User: The surface this antibody Fv covers is made of helices and adjoining loops, with exposed hydrophobic side chains among charged ones. It belongs to an XRE family transcriptional regulator from Pseudomonadota.

Target: MPYTEFQRLIGKAGLSIKEFAELLGIKPNSITNYSKQGVVPTHIAVIVALISTMKDEGLDFYPVFEKVKSYSKD

Starting Fv: VH: QVQLQQSGPRLVRPSQTLSLTCAISGDSVTNSAFSWSWIRQSPSRGLEWLGRTLYFGTWLNEYAVSVKSRITVNPDTSRNQFTLQLNSVTPEDTALYYCARSPLSVKHYNGGYWGQGTLVTVSS VL: QSALTQPASVSGSPGQSITISCTGTSSDGGYISDVTWYQQHPDKAPKVLLYYNNKRPSGVSSRFSGSKSGNTASLTISGLQAEDQADYHCSSRDVRLGYVFGGGTKLTVL

In silico complex, binder last:
């Protein structure tokens, strides 16, 4: 996935790049590295495509992330 | 018709726990189409979302950063209600408290309801 | 920590259209998330006017409409009536803060 398409999908989901990093629990520097490379790794690209698809269908994607986080607390 | 009926004490002393209950009629607290929130309103801070509970295969809770260390929102499926517990209150927690049901998808946009509010005063 | 900015007050005459803005503030250029609009009369609980920027619940007049473009959402009230005099709030989702509210807009009907 080109970095420009990644940025577009993040924006469509109502997220900043920093907010996306926080939502995934990753460091913003990881995303800065994608910008320098001009491409986004497949696993990150899939996540952003799924979020964007949920957004297009009018589904709240936040509970999915909260459920995943709940497994690491126990 | 869905209704949210609030109950709880109107006066709480500093350092104590504020506890409020929101009883649900016309829906179930386990309905995965909705989230169940507490919001408060004061002249100095306006409307503030405090936290929510929702059922999504398990109970999920989210809390506002400003109160995260002091708040618990608990569902009670047997009584079909959810509660607010706010620990270690100060006079700054004086506000009009609301419970609310909010949709989790655009398909349920008709489904938002608010309770009538409970004015809670925190003073010695 | 994106705050939502609303004008403190707006005014209009009966029959006119008015627009209330709700703008997110983000230093990293993010868009505003989906906005919920509320109407609040004195001594009453807030009532939802619009979910998801522009979805009107049953019982809400078609005079209320909404839009969102980039970092700004707008509530438009057409055919302004005396009973529209109220406070109007917007809310949106913030990843770090949870849900956030605007400061509110007092609408005066002249």
């Amino acid at each position: 996935m080109p970095y420009t398409e990644f940025q577009r999908l993040i924006g469509k989901a109502g997220l900043s790049i920093k907010e996306f990093a926080e939502l995934l629990g990753i460091k913003p520097n990881s995303i800065t590295n994608y910008s320098k490379q001009g491409v986004v790794p497949t696993h990150i690209a899939v996540i952003v495509a799924l979020i964007s698809t949920m957004k297009d269908e009018g589904l709240d994607f936040y509970p999915v992330f909260e459920k995943v986080k709940s497994y690491s607390k126990d | 018709q869905v209704q949210l009926q609030q109950s709880g004490p109107r006066l709480v002393r500093p350092s104590q726990t504020l506890s409020l209950t929101c009883a649900i009629s016309g829906d179930s607290v386990t309905n995965s189409a909705f989230s169940w929130s507490w919001i408060r309103q004061s002249p100095s801070r306006g409307l503030e979302w405090l936290g929510r509970t929702l059922y999504f295969g398990t109970w999920l809770n989210e809390y506002a950063v400003s109160v995260k260390s002091r708040i618990t929102v608990n569902p009670d499926t047997s009584r079909n209600q959810f509660t607010l517990q706010l620990n270690s209150v100060t006079p700054e927690d004086t506000a009009l408290y609301y419970c609310a049901r909010s949709p989790l998808s655009v398909k349920h946009y008709n489904g938002g309801y608010w309770g009538q509010g409970t004015l809670v005063t925190v003073s010695s | 920590q994106s705050a939502l900015t609303q004008p403190a007050s707006v005014s209009g005459s009966p029959g006119q259209s008015i627009t209330i803005s709700c703008t997110g503030t983000s230093s990293d250029g993010g868009y505003i998330s989906d906005v919920t609009w509320y109407q609040q009369h004195p001594d009453k609980a807030p009532k939802v006017l619009l979910y998801y920027n522009n979805k009107r619940p049953s019982g809400v007049s078609s005079r209320f409409s909404g839009s969102k473009s980039g970092n700004t959402a707008s509530l438009t009230i057409s055919g302004l009536q005396a009973e529209d005099q109220a406070d109007y709030h917007c809310s949106s989702r913030d990843v770090r803060l949870g849900y956030v509210f605007g400061g509110g807009t007092k609408l005066t009907v002249l």

How do the two meet?

Model: The heavy chain lies along target Gly58 to Lys67, while the light chain reaches target Glu19, Leu23, Lys55 and Tyr62. Numbering is sequential along each chain and follows no antibody scheme. All structures and binding outcomes here are computed, not measured.

User: I can only afford variants that improve binding. Does heavy S102G + light D94S qualify?

Model: It qualifies: predicted binding goes up, and this becomes the running best. Light Asp94, in CDR-L3, sits near the like charge of target Glu19. Serine is neutral and only grazes target Glu19 and Tyr62, while neighbouring light Val95 gains a backbone hydrogen bond to Glu19. Heavy position 102 has no steady target contact either way. Relief of repulsion is a plausible cause, but the mutations are not tested separately.

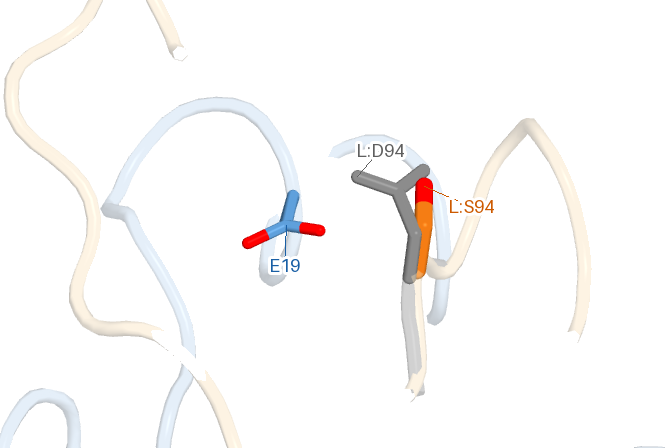
Light D94S beside target Glu19, with the old side chain gray, the new one orange and the target blue. The close-ups each come from a single predicted structure, whose polar contacts are dashed; some don't hold up in repeat predictions, and the text doesn't count them.

User: How would you characterise the impact of light Y31T + D34S on the bound state?

Model: The modelled bound state is destabilised, so the running best stays. In CDR-L1, Thr31 rests against target Gly14 as tyrosine does, but Ser34 offers target Lys55 only a hydrogen bond in place of aspartate's salt bridge. Light Val95 also loses its backbone bond to target Glu19. The missing charge pair may matter, though either mutation could contribute.

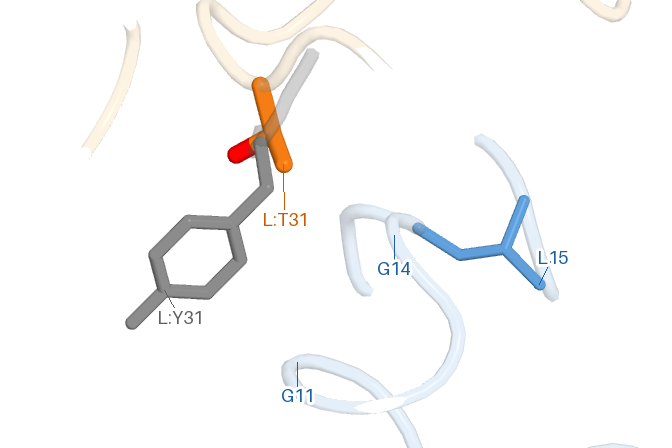
Light Y31T with target Gly11, Gly14 and Leu15.

User: Say what heavy T58E does to the interaction.

Model: Nothing notable; the predicted interaction holds, and the mutation is not kept. Thr58, in CDR-H2, only brushes target Lys67 and Ser70. Glutamate lies against Lys67 and hydrogen-bonds to Ser70, but heavy Leu60 loses contact with target Pro63, so gain and loss may cancel.

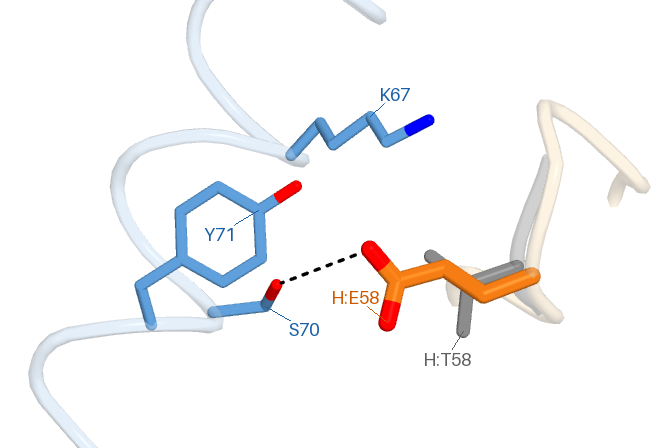
Heavy T58E with target Lys67, Ser70 and Tyr71.

User: For light V95K, which way does binding move, if at all?

Model: Downward: predicted binding deteriorates, and valine stays. Val95 nestles among target Glu19, Glu22, Leu23 and Tyr62. Lysine keeps those neighbours and adds a salt bridge to Glu22, but lacks the backbone bond to Glu19. Elsewhere, light Tyr52 gains a hydrogen bond to the backbone of target Lys55, and heavy Ser105 leaves target Leu59. A compact hydrophobic residue seems to suit this spot despite its acidic rim.

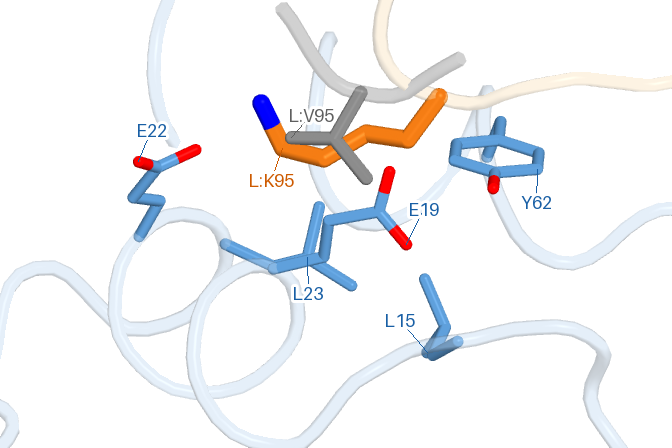
Light V95K among target Leu15, Glu19, Glu22, Leu23 and Tyr62.

User: Does heavy L54M + light Y99F earn a place in my budget?

Model: It does; computed binding rises, and both mutations join the running best. Heavy Met54 covers target Pro63 as leucine does, while light Phe99 gives up tyrosine's faint touch on target Asp60.

Around them, heavy Arg52 switches its salt bridge from target Glu66 to Asp60, heavy Lys107 pairs with target Glu57, and heavy Glu62 meets target Glu66. Light Arg93 loses its bridge to that glutamate, and heavy Ser105 its contact with target Leu59. The rearranged charges may explain the gain, but neither mutation can be credited alone.

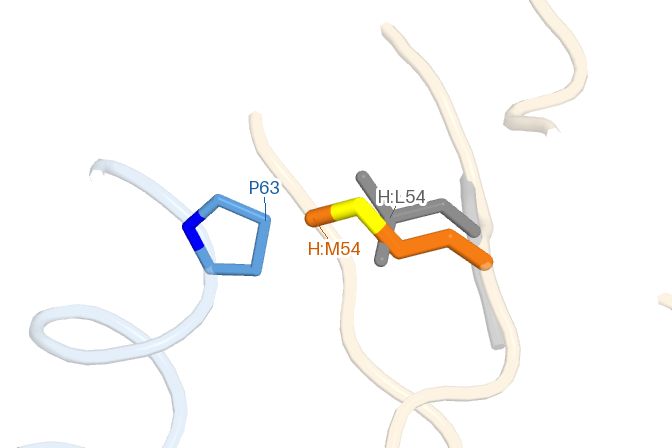
Heavy L54M beside target Pro63.

User: How does heavy L60Y + L104F affect the bound state?

Model: It is strongly destabilised in the prediction, so neither is kept. Heavy Tyr60 retains leucine's contacts with target Pro63 and Glu66 but not Lys67. Heavy Phe104, in CDR-H3, keeps the backbone bond and packing with target Asp60 and also reaches Pro63. Heavy Phe56 comes away from target Pro63 and Val64, and heavy Thr58 from target Lys67, although light Arg96 gains a bridge to target Glu22. The larger rings may crowd their neighbours off the helix.

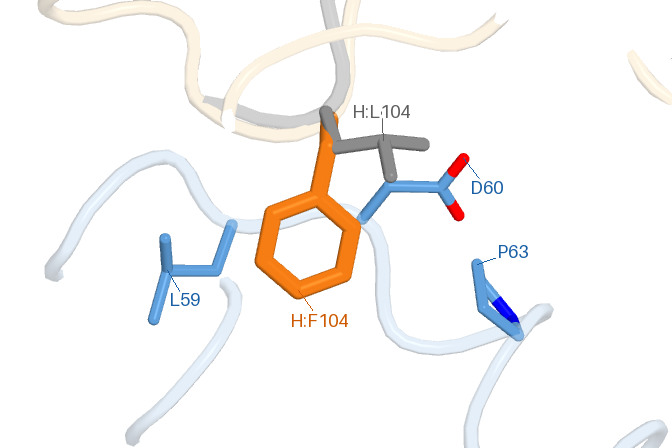
Heavy L104F with target Leu59, Asp60 and Pro63.

User: What does heavy F56Y + light R93L do to the interaction?

Model: It is predicted to loosen it greatly, and the running best stands. Before the change, heavy Phe56 lies across target Pro63, Val64 and Lys67, and light Arg93 leans on target Tyr62. The variant cannot be placed reliably on the target, so there are no new contacts to explain the drop.

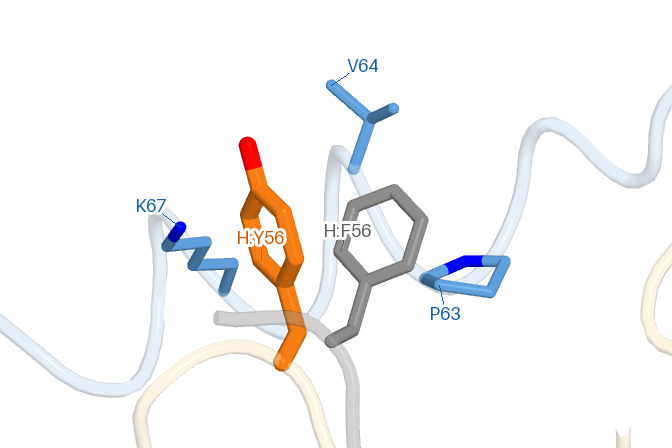
Heavy F56Y, laid onto the earlier design's pose, with target Pro63, Val64 and Lys67.

User: For heavy F56Y + N61Y, what is the direction of any change?

Model: There is no clear change in predicted binding, and the pair is not carried forward. Heavy Tyr56 still covers target Pro63 and Val64 and keeps the backbone bond to Lys67, though it no longer packs against that lysine. Heavy position 61 skims target Glu66 with either side chain. Tyr56 looks tolerable here, which points to light R93L as the likelier cause of the previous step's drop.

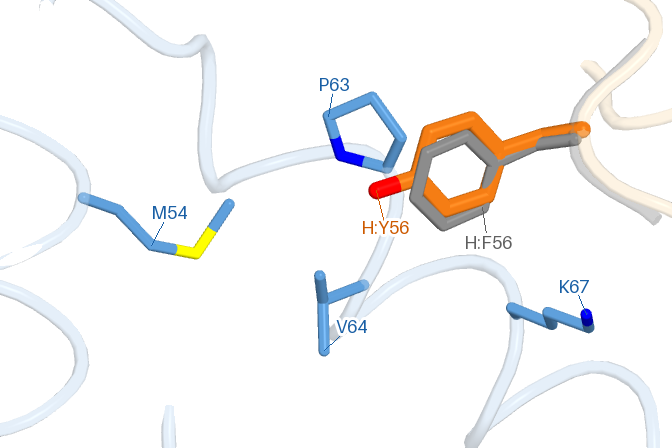
Heavy F56Y with the target's Met54, Pro63, Val64 and Lys67.

User: Does heavy L104H qualify as an improvement?

Model: It doesn't; predicted binding goes down, and leucine stays. Histidine preserves both the packing and the backbone-to-backbone bond with target Asp60. The losses lie elsewhere: heavy Glu62 leaves target Glu66, heavy Lys107 parts from target Glu57, and light Val95 loses its bond to target Glu19. A polar ring here may shift how the whole Fv sits.

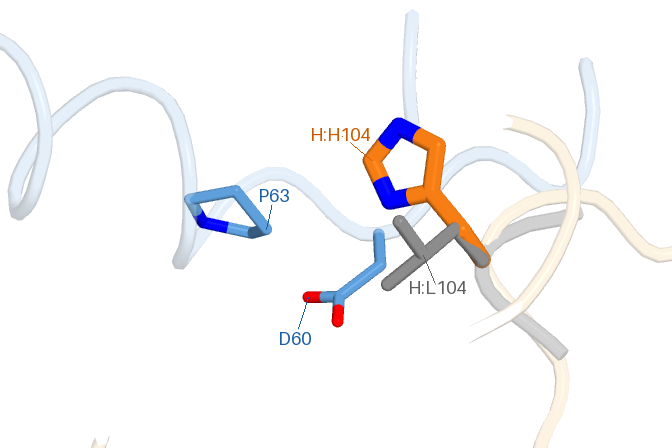
Heavy L104H with target Asp60 and Pro63.

User: What is the impact of heavy R52E + L104R on the bound state?

Model: The computed bound state is severely destabilised, and both are dropped. In the running best, heavy Arg52 and Leu104 both engage target Asp60. The variant has no trustworthy pose, so any reason is inference: Glu52 would turn a salt bridge into repulsion, and Arg104 would put a long, charged side chain where leucine packs.

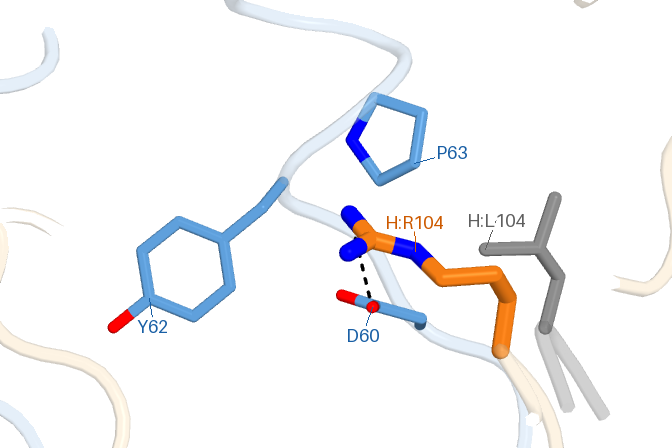
Heavy L104R with target Asp60, Tyr62 and Pro63.

User: Say what light R93Q + V95E does to the interaction.

Model: It loosens the predicted interaction sharply, leaving the running best unchanged. Light Arg93 and Val95 both touch target Tyr62 beforehand, and no dependable binding arrangement emerges afterwards. Light Glu95 would plausibly be repelled by target Glu19 and Glu22, though losing the arginine may also count.

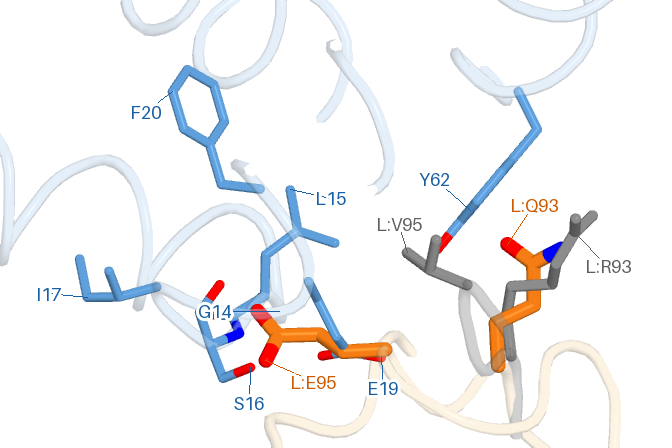
Light R93Q + V95E, laid onto the earlier design's pose, with target residues including Leu15, Glu19 and Tyr62.

User: Does heavy L60I move binding in either direction?

Model: Predicted binding stays about level, so leucine remains. Isoleucine holds target Glu66 and Lys67 but not Pro63. Heavy Lys107 loses its bridge to target Glu57, and light Asp34 its packing against target Lys55. A similarly sized aliphatic side chain appears adequate here.

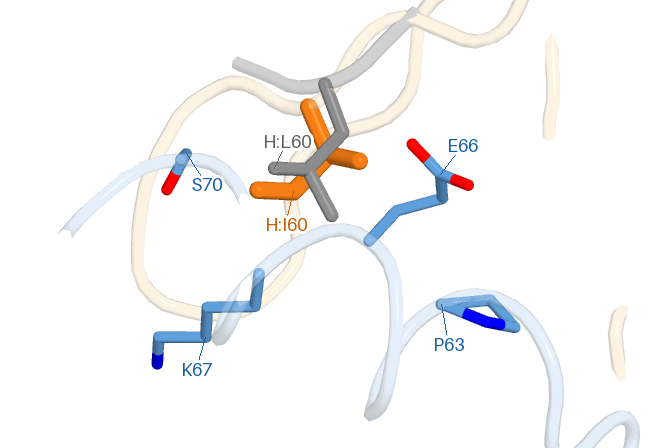
Heavy L60I with target Pro63, Glu66, Lys67 and Ser70.

User: Is heavy V106Y worth my budget?

Model: It is; binding is expected to rise, and this becomes the running best. Like valine, tyrosine at this CDR-H3 position sits against target Gly58 and bonds to it backbone to backbone. Light Asp34 loses packing against target Lys55. A broad ring might cover the glycine better, but the contacts do not explain the gain.

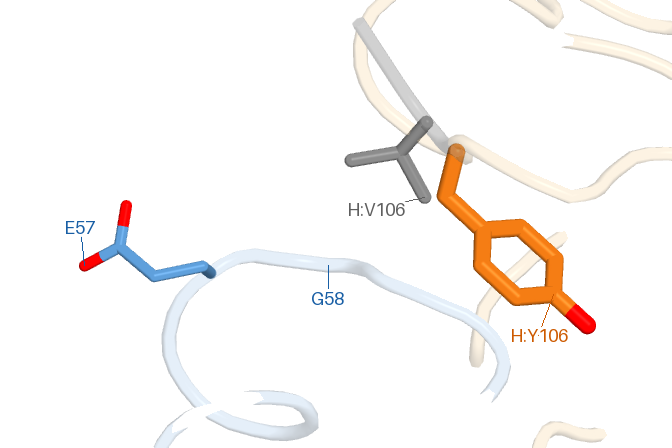
Heavy V106Y with target Glu57 and Gly58.

User: How would you characterise the bound state after heavy Y106H?

Model: It is destabilised in the model, so tyrosine stays. Histidine makes the same backbone bond and packing with target Gly58, so the contacts again give no answer. Its smaller, more polar ring may be a poorer cover for this loop.

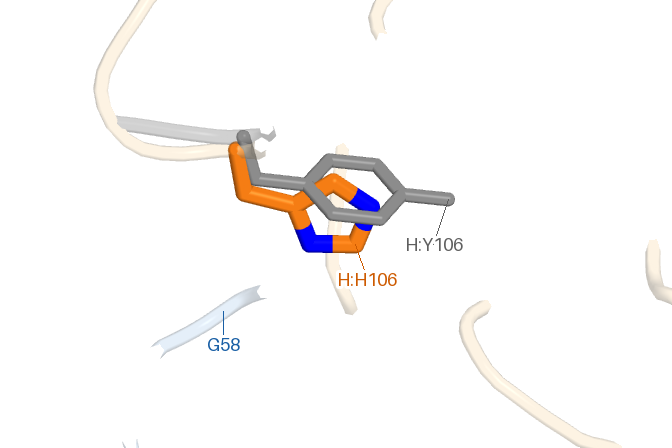
Heavy Y106H beside target Gly58.

User: What does heavy L104Q + light V95G do to the interaction?

Model: It loosens the modelled interaction, and neither is kept. Heavy Gln104 retains the backbone bond to target Asp60 but loses leucine's packing. Light Gly95 only grazes target Glu19 and Tyr62, giving up valine's backbone bond and its contacts with Glu22 and Leu23. Light Arg96 now touches target Glu22, while light Ser33 and Tyr52 lose packing against target Gly14 and Lys55 respectively. Reduced packing at either mutated position could be responsible.

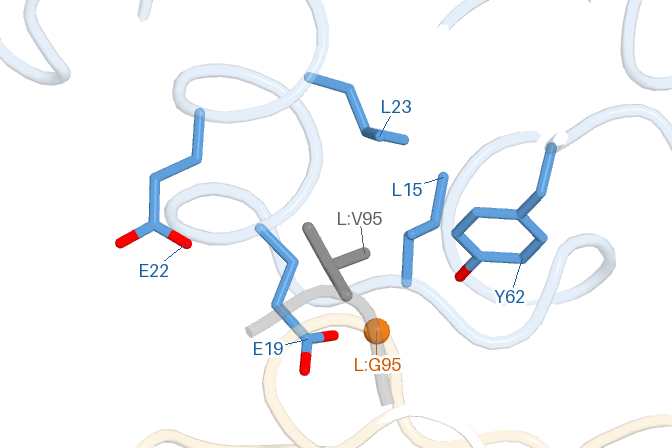
Light V95G among target Leu15, Glu19, Glu22, Leu23 and Tyr62.

User: Which design comes out best overall?

Model: The one carrying heavy L54M + S102G + V106Y and light D94S + Y99F. It is predicted to bind far better than the start, with a confidently modelled interface.

Its sequence: VH: QVQLQQSGPRLVRPSQTLSLTCAISGDSVTNSAFSWSWIRQSPSRGLEWLGRTMYFGTWLNEYAVSVKSRITVNPDTSRNQFTLQLNSVTPEDTALYYCARGPLSYKHYNGGYWGQGTLVTVSS VL: QSALTQPASVSGSPGQSITISCTGTSSDGGYISDVTWYQQHPDKAPKVLLYYNNKRPSGVSSRFSGSKSGNTASLTISGLQAEDQADYHCSSRSVRLGFVFGGGTKLTVL

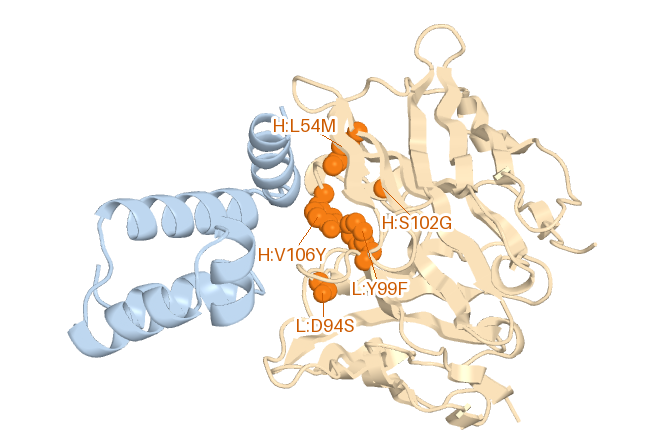
The whole final complex, with the target pale blue, the binder pale orange and side chains that differ from the start as orange spheres.

User: What does this target want from a binder?

Model: The predictions favor hydrophobic cover over target Pro63, Val64 and Lys67, supplied by heavy Met54, an aromatic ring at heavy 56 and leucine or isoleucine at heavy 60. They favor backbone pairing with target Gly58 and Asp60, with tyrosine at heavy 106 and leucine at heavy 104 the best of those tried. On the light chain, they favor compact Val95 against target Leu23 and Tyr62, with Arg93 retained beside it.

The favored designs also pair heavy Arg52 with target Asp60 and light Asp34 with target Lys55, and keep light 94 neutral, although those positions change only in paired mutations.

The predictions argue against histidine at heavy 104 or 106, larger rings at heavy 60 and 104 together, and lysine at light 95, where glutamate and glycine are also suspect. An added salt bridge or hydrogen bond does not by itself mean better predicted binding.